# Reading a minibinder's interface with GSP14

An aspartate in a loop of general stress protein 14 (GSP14) faces a tyrosine, a lysine and an arginine from a 75-residue minibinder. Beside it lie a short, partly hydrophobic helix and a loop rich in aromatic residues. All structures and binding outcomes here are computed, not measured.

Target sequence: MNVLIINGHSAMETSKANKAILEEVKRLLPEVEISELQALYPNYQFDIVAEQAKLVKADVIVWQFPLNWYSVPALLKKWIDDVFAFGFAYDTAYQLEGKKLLLSFTTGAPEEAYQKCPISNFFYPHRQTANFTKMEFLDPVVSYAMHYEPNVMPKEALLAVQQKAKEHAARLVAQINKIS

Starting binder: GSSLSDSSELNSALYKAAYSLMFAAYAKAKEDGNEEEIERIREIQRELNSSRNLTPEELIEFIEFFLRILFPGEF

The predicted pose of the binder on its target:
């Protein structure tokens, strides 16, 4: 089973949680392929052929990102817009048909911030993307309150975020392992 | 063949073939360091990803280009 993670994190100042998650995922799934969008495409100009080739080989596609304004970061959004193209992802051909889409994301805000608008409301655009491209949308993995400010917060807060990141990675890998 | 008499089915099959050959040709062109082929493949990718439905003739032309990259003594 081939797993591809699209790392949609575009900012280093909030990267501690996502970086820790992906480091632990690599340890737990050493064969995982990761498309490091910020490192590969800092100018938001994607090698679309290369990205589409990675997608065709994958059985499970994971979008790894921090929740920015209740959605994916701009870097990941543009990757989706450019890569999930006519004739590849939809219309004349559905090259992603039968693959699984799994959201793996963090929030800065605590879980209590989502009492009036449950976090599941922010899955719907991505669920519809999966539906339209004939992918199976899997239950997302979410971790809350994953913010660390190095000059404001004590080092104990960093250790707490790192521990939560390990727990998130374990839940992500467990979700992937249920697919087989 | 007869299973492709519907123009919609033919076009879908040609798109699938074009993408499969494009990925293989791109990998070979990058391995060979052939920048001219790499850039031409990117131009074709932009045509394949456009909102305009390509004709079977256009798709076959792209397929033949990719096959020439993959099998350079055969065409």
């Amino acid at each position: 089973m081939n797993v591809l993670i699209i790392n949609g994190h575009s900012a280093m100042e909030t990267s501690k949680a996502n970086k820790a998650i992906l480091e632990e995922v690599k340890r737990l799934l050493p064969e995982v392929e990761i498309s490091e969008l910020q490192a590969l495409y800092p100018n938001y100009q994607f090698d679309i052929v290369a990205e589409q080739a990675k997608l065709v080989k994958a059985d499970v596609i994971v979008w790894q990102f921090p929740l920015n304004w209740y959605s994916v970061p701009a870097l990941l959004k543009k990757w989706i817009d450019d890569v999930f193209a006519f004739g590849f992802a939809y219309d004349t051909a559905y090259q992603l048909e039968g693959k699984k889409l799994l959201l793996s994301f963090t929030t800065g805000a605590p879980e209590e911030a989502y009492q009036k608008c449950p976090i599941s409301n922010f899955f719907y655009p991505h669920r519809q993307t999966a539906n339209f491209t004939k992918m199976e949308f899997l239950d997302p993995v979410v971790s809350y309150a994953m913010h660390y400010e190095p000059n404001v917060m004590p080092k104990e807060a960093l250790l707490a975020v790192q521990q939560k990141a390990k727990e998130h990675a374990a839940r992500l890998v467990a979700q992937i392992n249920k697919i087989s | 063949g007869s299973s492709l008499s519907d123009s919609s089915e033919l076009n879908s099959a040609l798109y699938k073939a074009a993408y499969s050959l494009m990925f293989a040709a791109y990998a070979k062109a990058k391995e060979d360091g052939n920048e001219e082929e790499i850039e031409r493949i990117r131009e074709i990718q932009r045509e394949l990803n456009s909102s305009r439905n390509l004709t079977p003739e256009e798709l076959i032309e792209f397929i033949e280009f990719f096959l020439r990259i993959l099998f350079p003594g055969e065409f």

Each design applies swaps to the incumbent, the best binder so far, and is compared with it.

## The binder's loop and first helix

What does p.Ser51Phe do in the binder's loop, where serine grazes target Phe86? It is predicted to be neutral. The new ring rests against Phe86, and binder Tyr19 gains a hydrogen bond to the target's Gly87 backbone, but the incumbent stays.

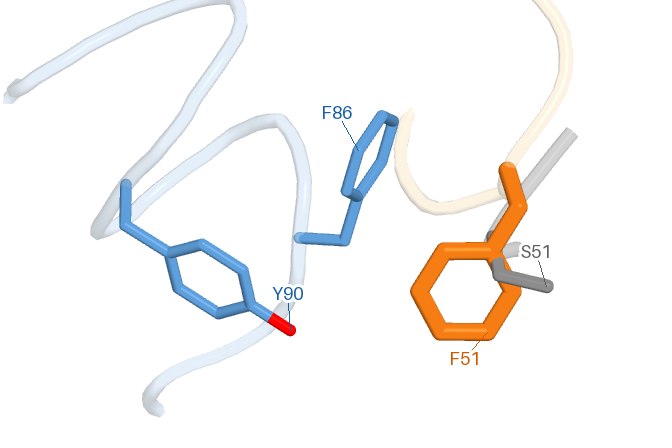
The p.Ser51Phe swap near target Phe86 and Tyr90, with the old side chain gray, the new one orange and target residues blue. Here and below, any dashes link polar atoms that lie close in one sampled model; some don't hold up in repeat predictions, and the text doesn't count them.

How do p.Met22Glu, p.Lys30Arg and p.Asn53Gln fare together? Met22 lies against target Val49, Lys30 pairs with Asp47, and Asn53 brushes Phe86, Asp91 and Thr92. Computed binding drops steeply, leaving no reliable pose. A charge beside hydrophobic Val49 may be costly, though no swap is isolated.

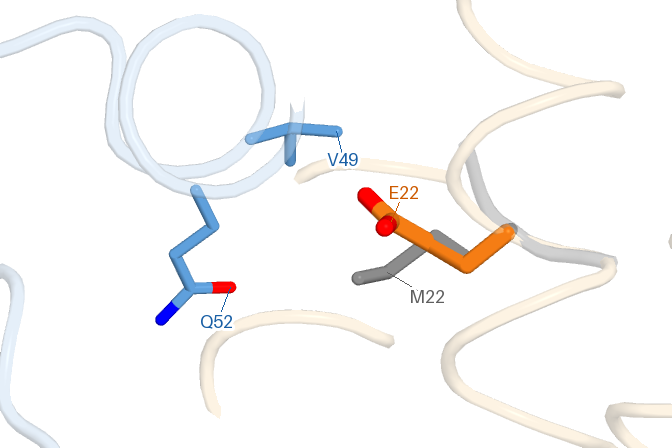
The p.Met22Glu swap by target Val49 and Gln52, overlaid on the earlier design's pose.

What about p.Ser51Asn, again replacing the serine that skims target Phe86? This is a better predicted binder and becomes the incumbent. Asparagine itself hardly reaches Phe86, but binder Arg52 now leans on that ring and forms a salt bridge with target Asp91, while binder Tyr19 meets Gln95. Asparagine may favor a loop shape that positions Arg52.

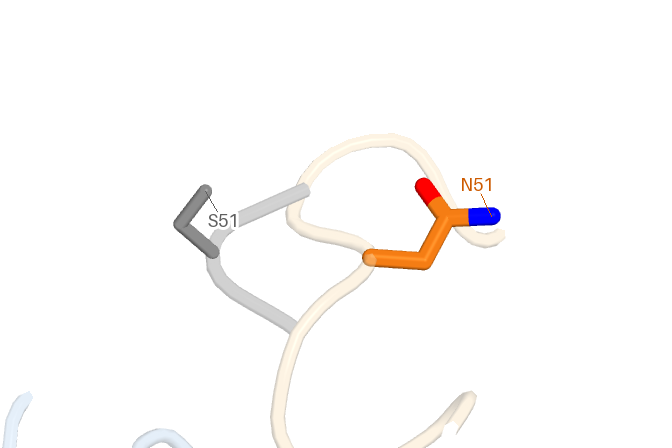
The p.Ser51Asn swap, with the old binder overlaid on the new pose.

## The aromatic face and the second helix

What follows from p.Tyr15Arg, where the first helix's tyrosine covers target Phe86, Gly87 and Thr92? The swap is expected to hurt. Arginine keeps only Thr92, with a hydrogen bond. Binder Lys16 loses target Ala93, and Tyr19 loses its bond to the Phe86 backbone. A flat ring probably fits this loop better than a flexible, charged chain.

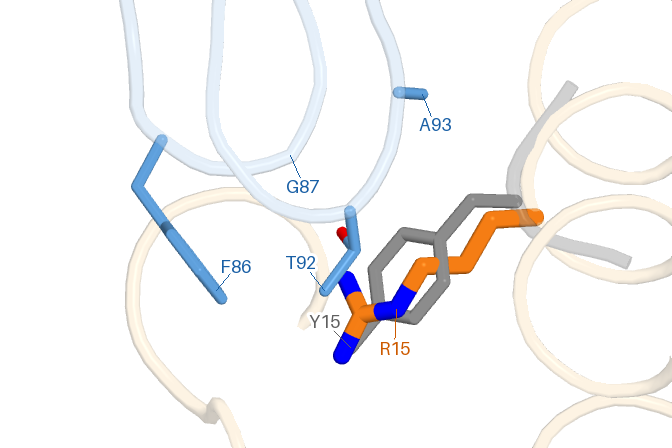
The p.Tyr15Arg swap with target Phe86, Gly87, Thr92 and Ala93.

How does the first helix take p.Tyr15Trp, p.Tyr19His and p.Tyr26Trp? Tyr15 covers the target's loop, Tyr19 bonds to the Phe86 backbone and touches Gly87, Phe88 and Gln95, and Tyr26 bonds to Asp47 beside Val49 and Ala50. The design is far less likely to bind, by the model, and has no dependable placement. Aromatic character alone seems insufficient, although the individual effects are unknown.

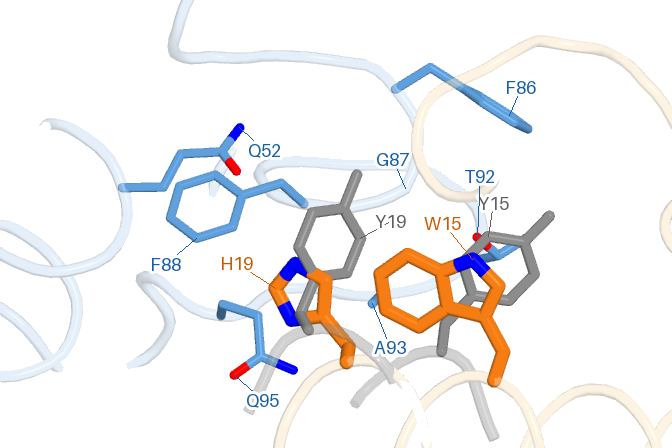
The p.Tyr19His and p.Tyr15Trp swaps near target Phe86, Gly87, Phe88 and Thr92.

What happens with p.Gln45Leu, in the second helix against target Ile48 and Val49? It is predicted to be strongly deleterious, and the pose becomes uncertain. Leucine would seem to suit those hydrophobic neighbors, so the contacts do not explain this.

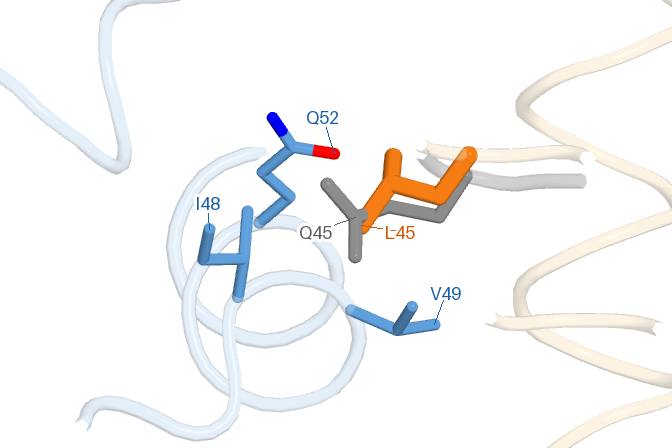
The p.Gln45Leu swap with target Ile48, Val49 and Gln52.

Where do p.Tyr15Arg, p.Phe23Val and p.Glu35Pro lead? Tyr15 lies on the target's loop, Phe23 nestles among Val49, Gln52, Ala53, Val56 and Phe88, and Glu35 has no lasting target contact. The result is a much poorer predicted binder with no settled pose. Arg15 alone costs less, so valine may underfill the pocket, or proline may disturb the second helix.

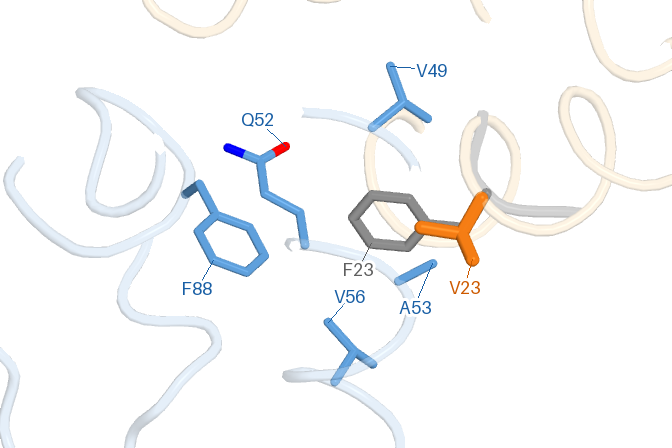
The p.Phe23Val swap among target Val49, Ala53, Val56 and Phe88, overlaid on the earlier design's pose.

What comes of p.Lys16Leu, p.Tyr19Ser and p.Gln45Leu? Lys16 touches target Ala93 and Gln95, Tyr19 spans Phe86 to Phe88, and Gln45 meets Ile48 and Val49. Computed binding falls sharply, without a credible pose. Leu45 does this by itself, so the other swaps cannot be judged.

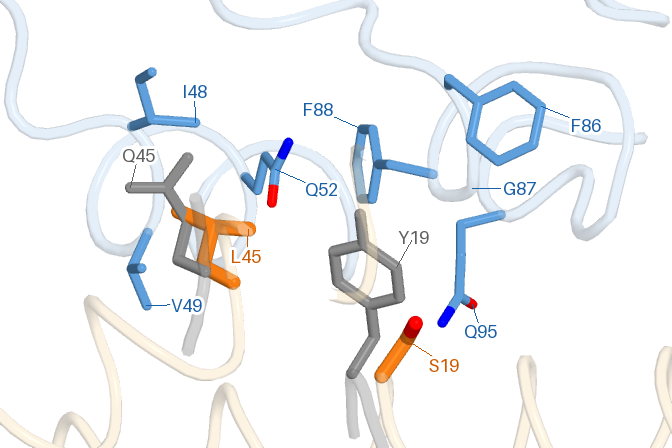
The p.Tyr19Ser and p.Gln45Leu swaps with target Ile48, Val49, Phe86 and Phe88.

What is the effect of p.Tyr26Phe, which removes the hydroxyl from a residue that bonds to target Asp47 and touches Val49 and Ala50? It is expected to hurt greatly, and the model cannot place the binder with confidence. Since the ring remains, the hydrogen bond to Asp47 is probably an anchor.

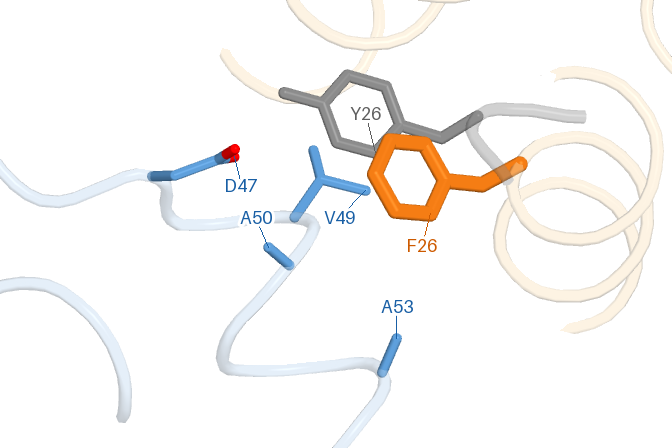
The p.Tyr26Phe swap with target Asp47, Val49, Ala50 and Ala53.

## Around target Phe86

How does p.Arg52Asn play out? This loop arginine rests on target Phe86, hydrogen-bonds to Tyr90 and pairs with Asp91. The design is a far poorer predicted binder. Asparagine retains only Phe86, presumably lacking the reach and charge for the polar partners.

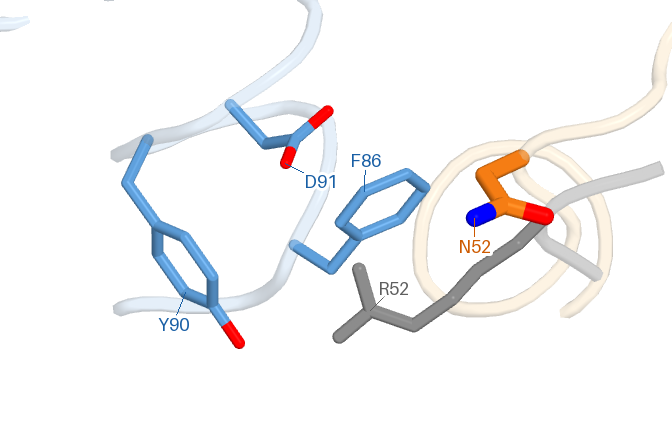
The p.Arg52Asn swap with target Phe86, Tyr90 and Asp91.

And p.Asn49Tyr, where the second helix meets target Ala85? Computed binding goes down a long way. Tyrosine still touches Ala85, but the binder loses its Lys16–Ala93 and Tyr19–Gln95 contacts and the Arg52–Asp91 salt bridge. The bulky ring may shift the whole binder.

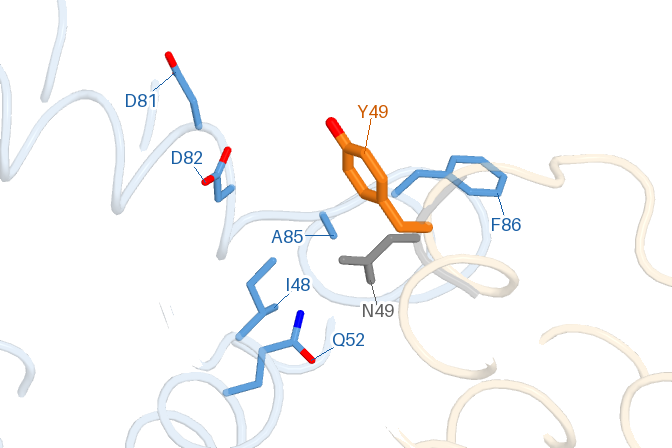
The p.Asn49Tyr swap near target Gln52, Asp82, Ala85 and Phe86.

What changes with p.Leu48Ala, at a second-helix leucine that just reaches target Phe86? The model finds it about as likely to bind, so the incumbent stands. Alanine grazes Phe86 and Gly87. Binder Tyr19 gains a hydrogen bond to Gly87, and Asn49 bonds to Gln52 and Phe86. These gains may offset Ser12 losing its bond to Thr92 and Tyr15 leaving Phe86 and Gly87.

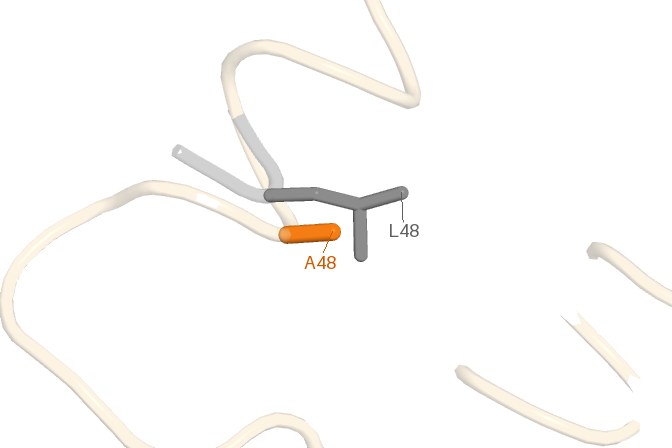
A close-up of the p.Leu48Ala swap.

## The first helix and the surfaces beyond the site

How do p.Lys16Arg, p.Leu21Ala and p.Ser50Thr perform? Lys16 touches target Ala93 and Gln95, while the others have no regular target contact. The combination is predicted to be beneficial and becomes the incumbent. Arg16 keeps Gln95 and hydrogen-bonds to the Tyr94 backbone, while Ala21 and Thr50 stay off the target. Arginine's longer reach may help, but the credit cannot be divided.

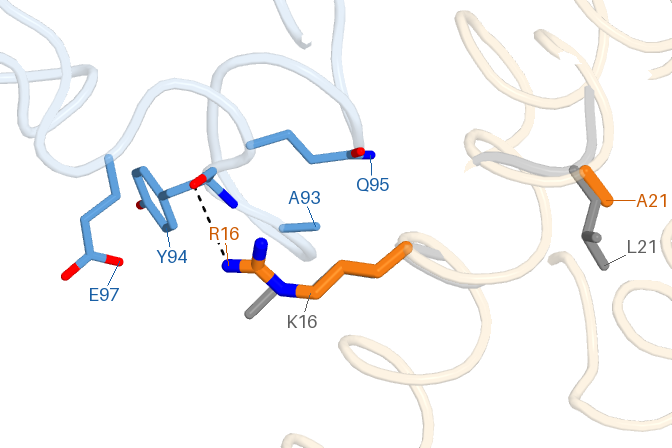
The p.Lys16Arg and p.Leu21Ala swaps with target Ala93, Tyr94, Gln95 and Glu97.

What do p.Ala17Glu, p.Glu39Lys and p.Gly73Glu do at positions without steady target contact? Computed binding is essentially unchanged, and they are not kept. The new charges remain clear of the target. Binder Arg16 loses its bond to Tyr94, which suggests that bond is dispensable.

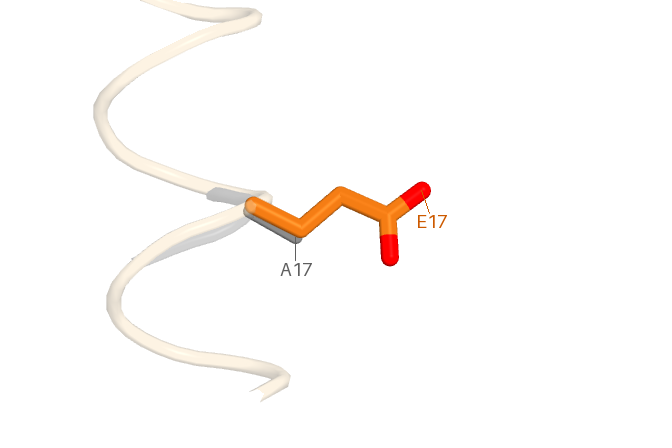
A close-up of the p.Ala17Glu swap.

What does p.Tyr15Arg do beside Arg16, replacing the ring on target Phe86, Gly87 and Thr92? It is predicted to be deleterious here too. Arg15 touches only Thr92, binder Arg16 loses Tyr94 and Gln95, and Arg52 loses Tyr90. The ring probably helps seat its neighbors.

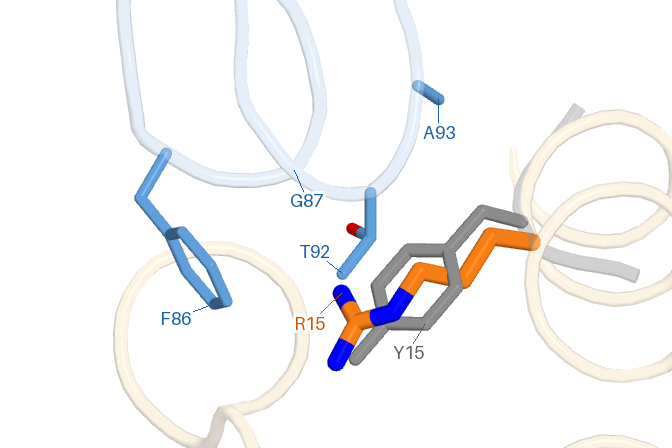
The p.Tyr15Arg swap beside target Phe86, Gly87, Thr92 and Ala93.

What about p.Ser5Glu, early in the first helix and free of lasting target contact? It is expected neither to help nor to hurt, and the incumbent remains. Glutamate also stays off the target. The Arg16–Tyr94 and Arg52–Tyr90 hydrogen bonds disappear, apparently at little cost.

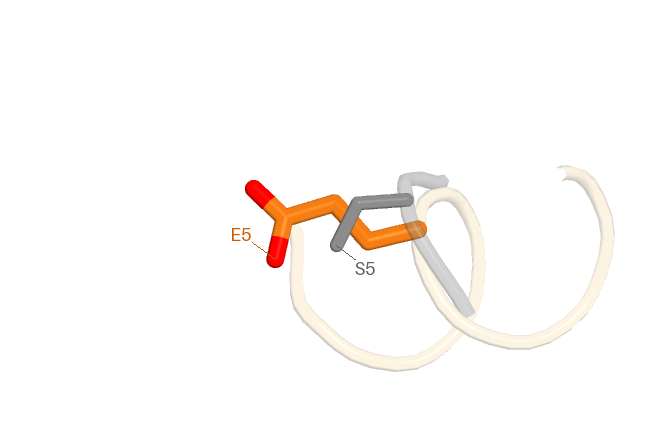
A close-up of the p.Ser5Glu swap.

## What the site favors

The best design carries p.Lys16Arg, p.Leu21Ala, p.Ser50Thr and p.Ser51Asn. It is a far better predicted binder than the start, with a confidently modelled interface.

Final binder: GSSLSDSSELNSALYRAAYSAMFAAYAKAKEDGNEEEIERIREIQRELNTNRNLTPEELIEFIEFFLRILFPGEF

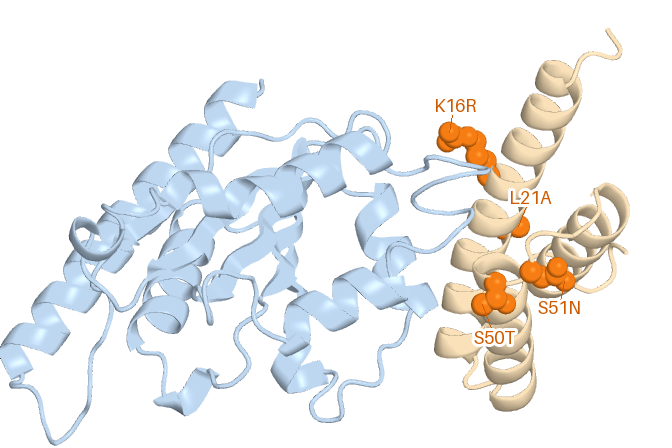
The final complex, with the target pale blue, the binder pale orange and side chains that differ from the start as orange spheres.

The predictions favor a tyrosine at binder position 26 to hydrogen-bond with target Asp47, flanked by positive Lys30 and Arg42. Binder Met22 and Phe23 supply hydrophobic cover around target Val49, though neither is tested alone. Gln45 is preferred to leucine there.

Along the target's aromatic loop, the predictions favor tyrosine at binder position 15 and a long, positive Arg52 reaching Asp91, with Asn51 next door. Binder Tyr19 and Arg16 also contact this loop, but their separate worth is untested.

The model argues against losing the Tyr26 hydroxyl, putting arginine at 15, shortening Arg52 to asparagine or placing a bulky ring at 49. Added contacts alone do not ensure better predicted binding, and the charge changes tried on their own away from the site make little difference.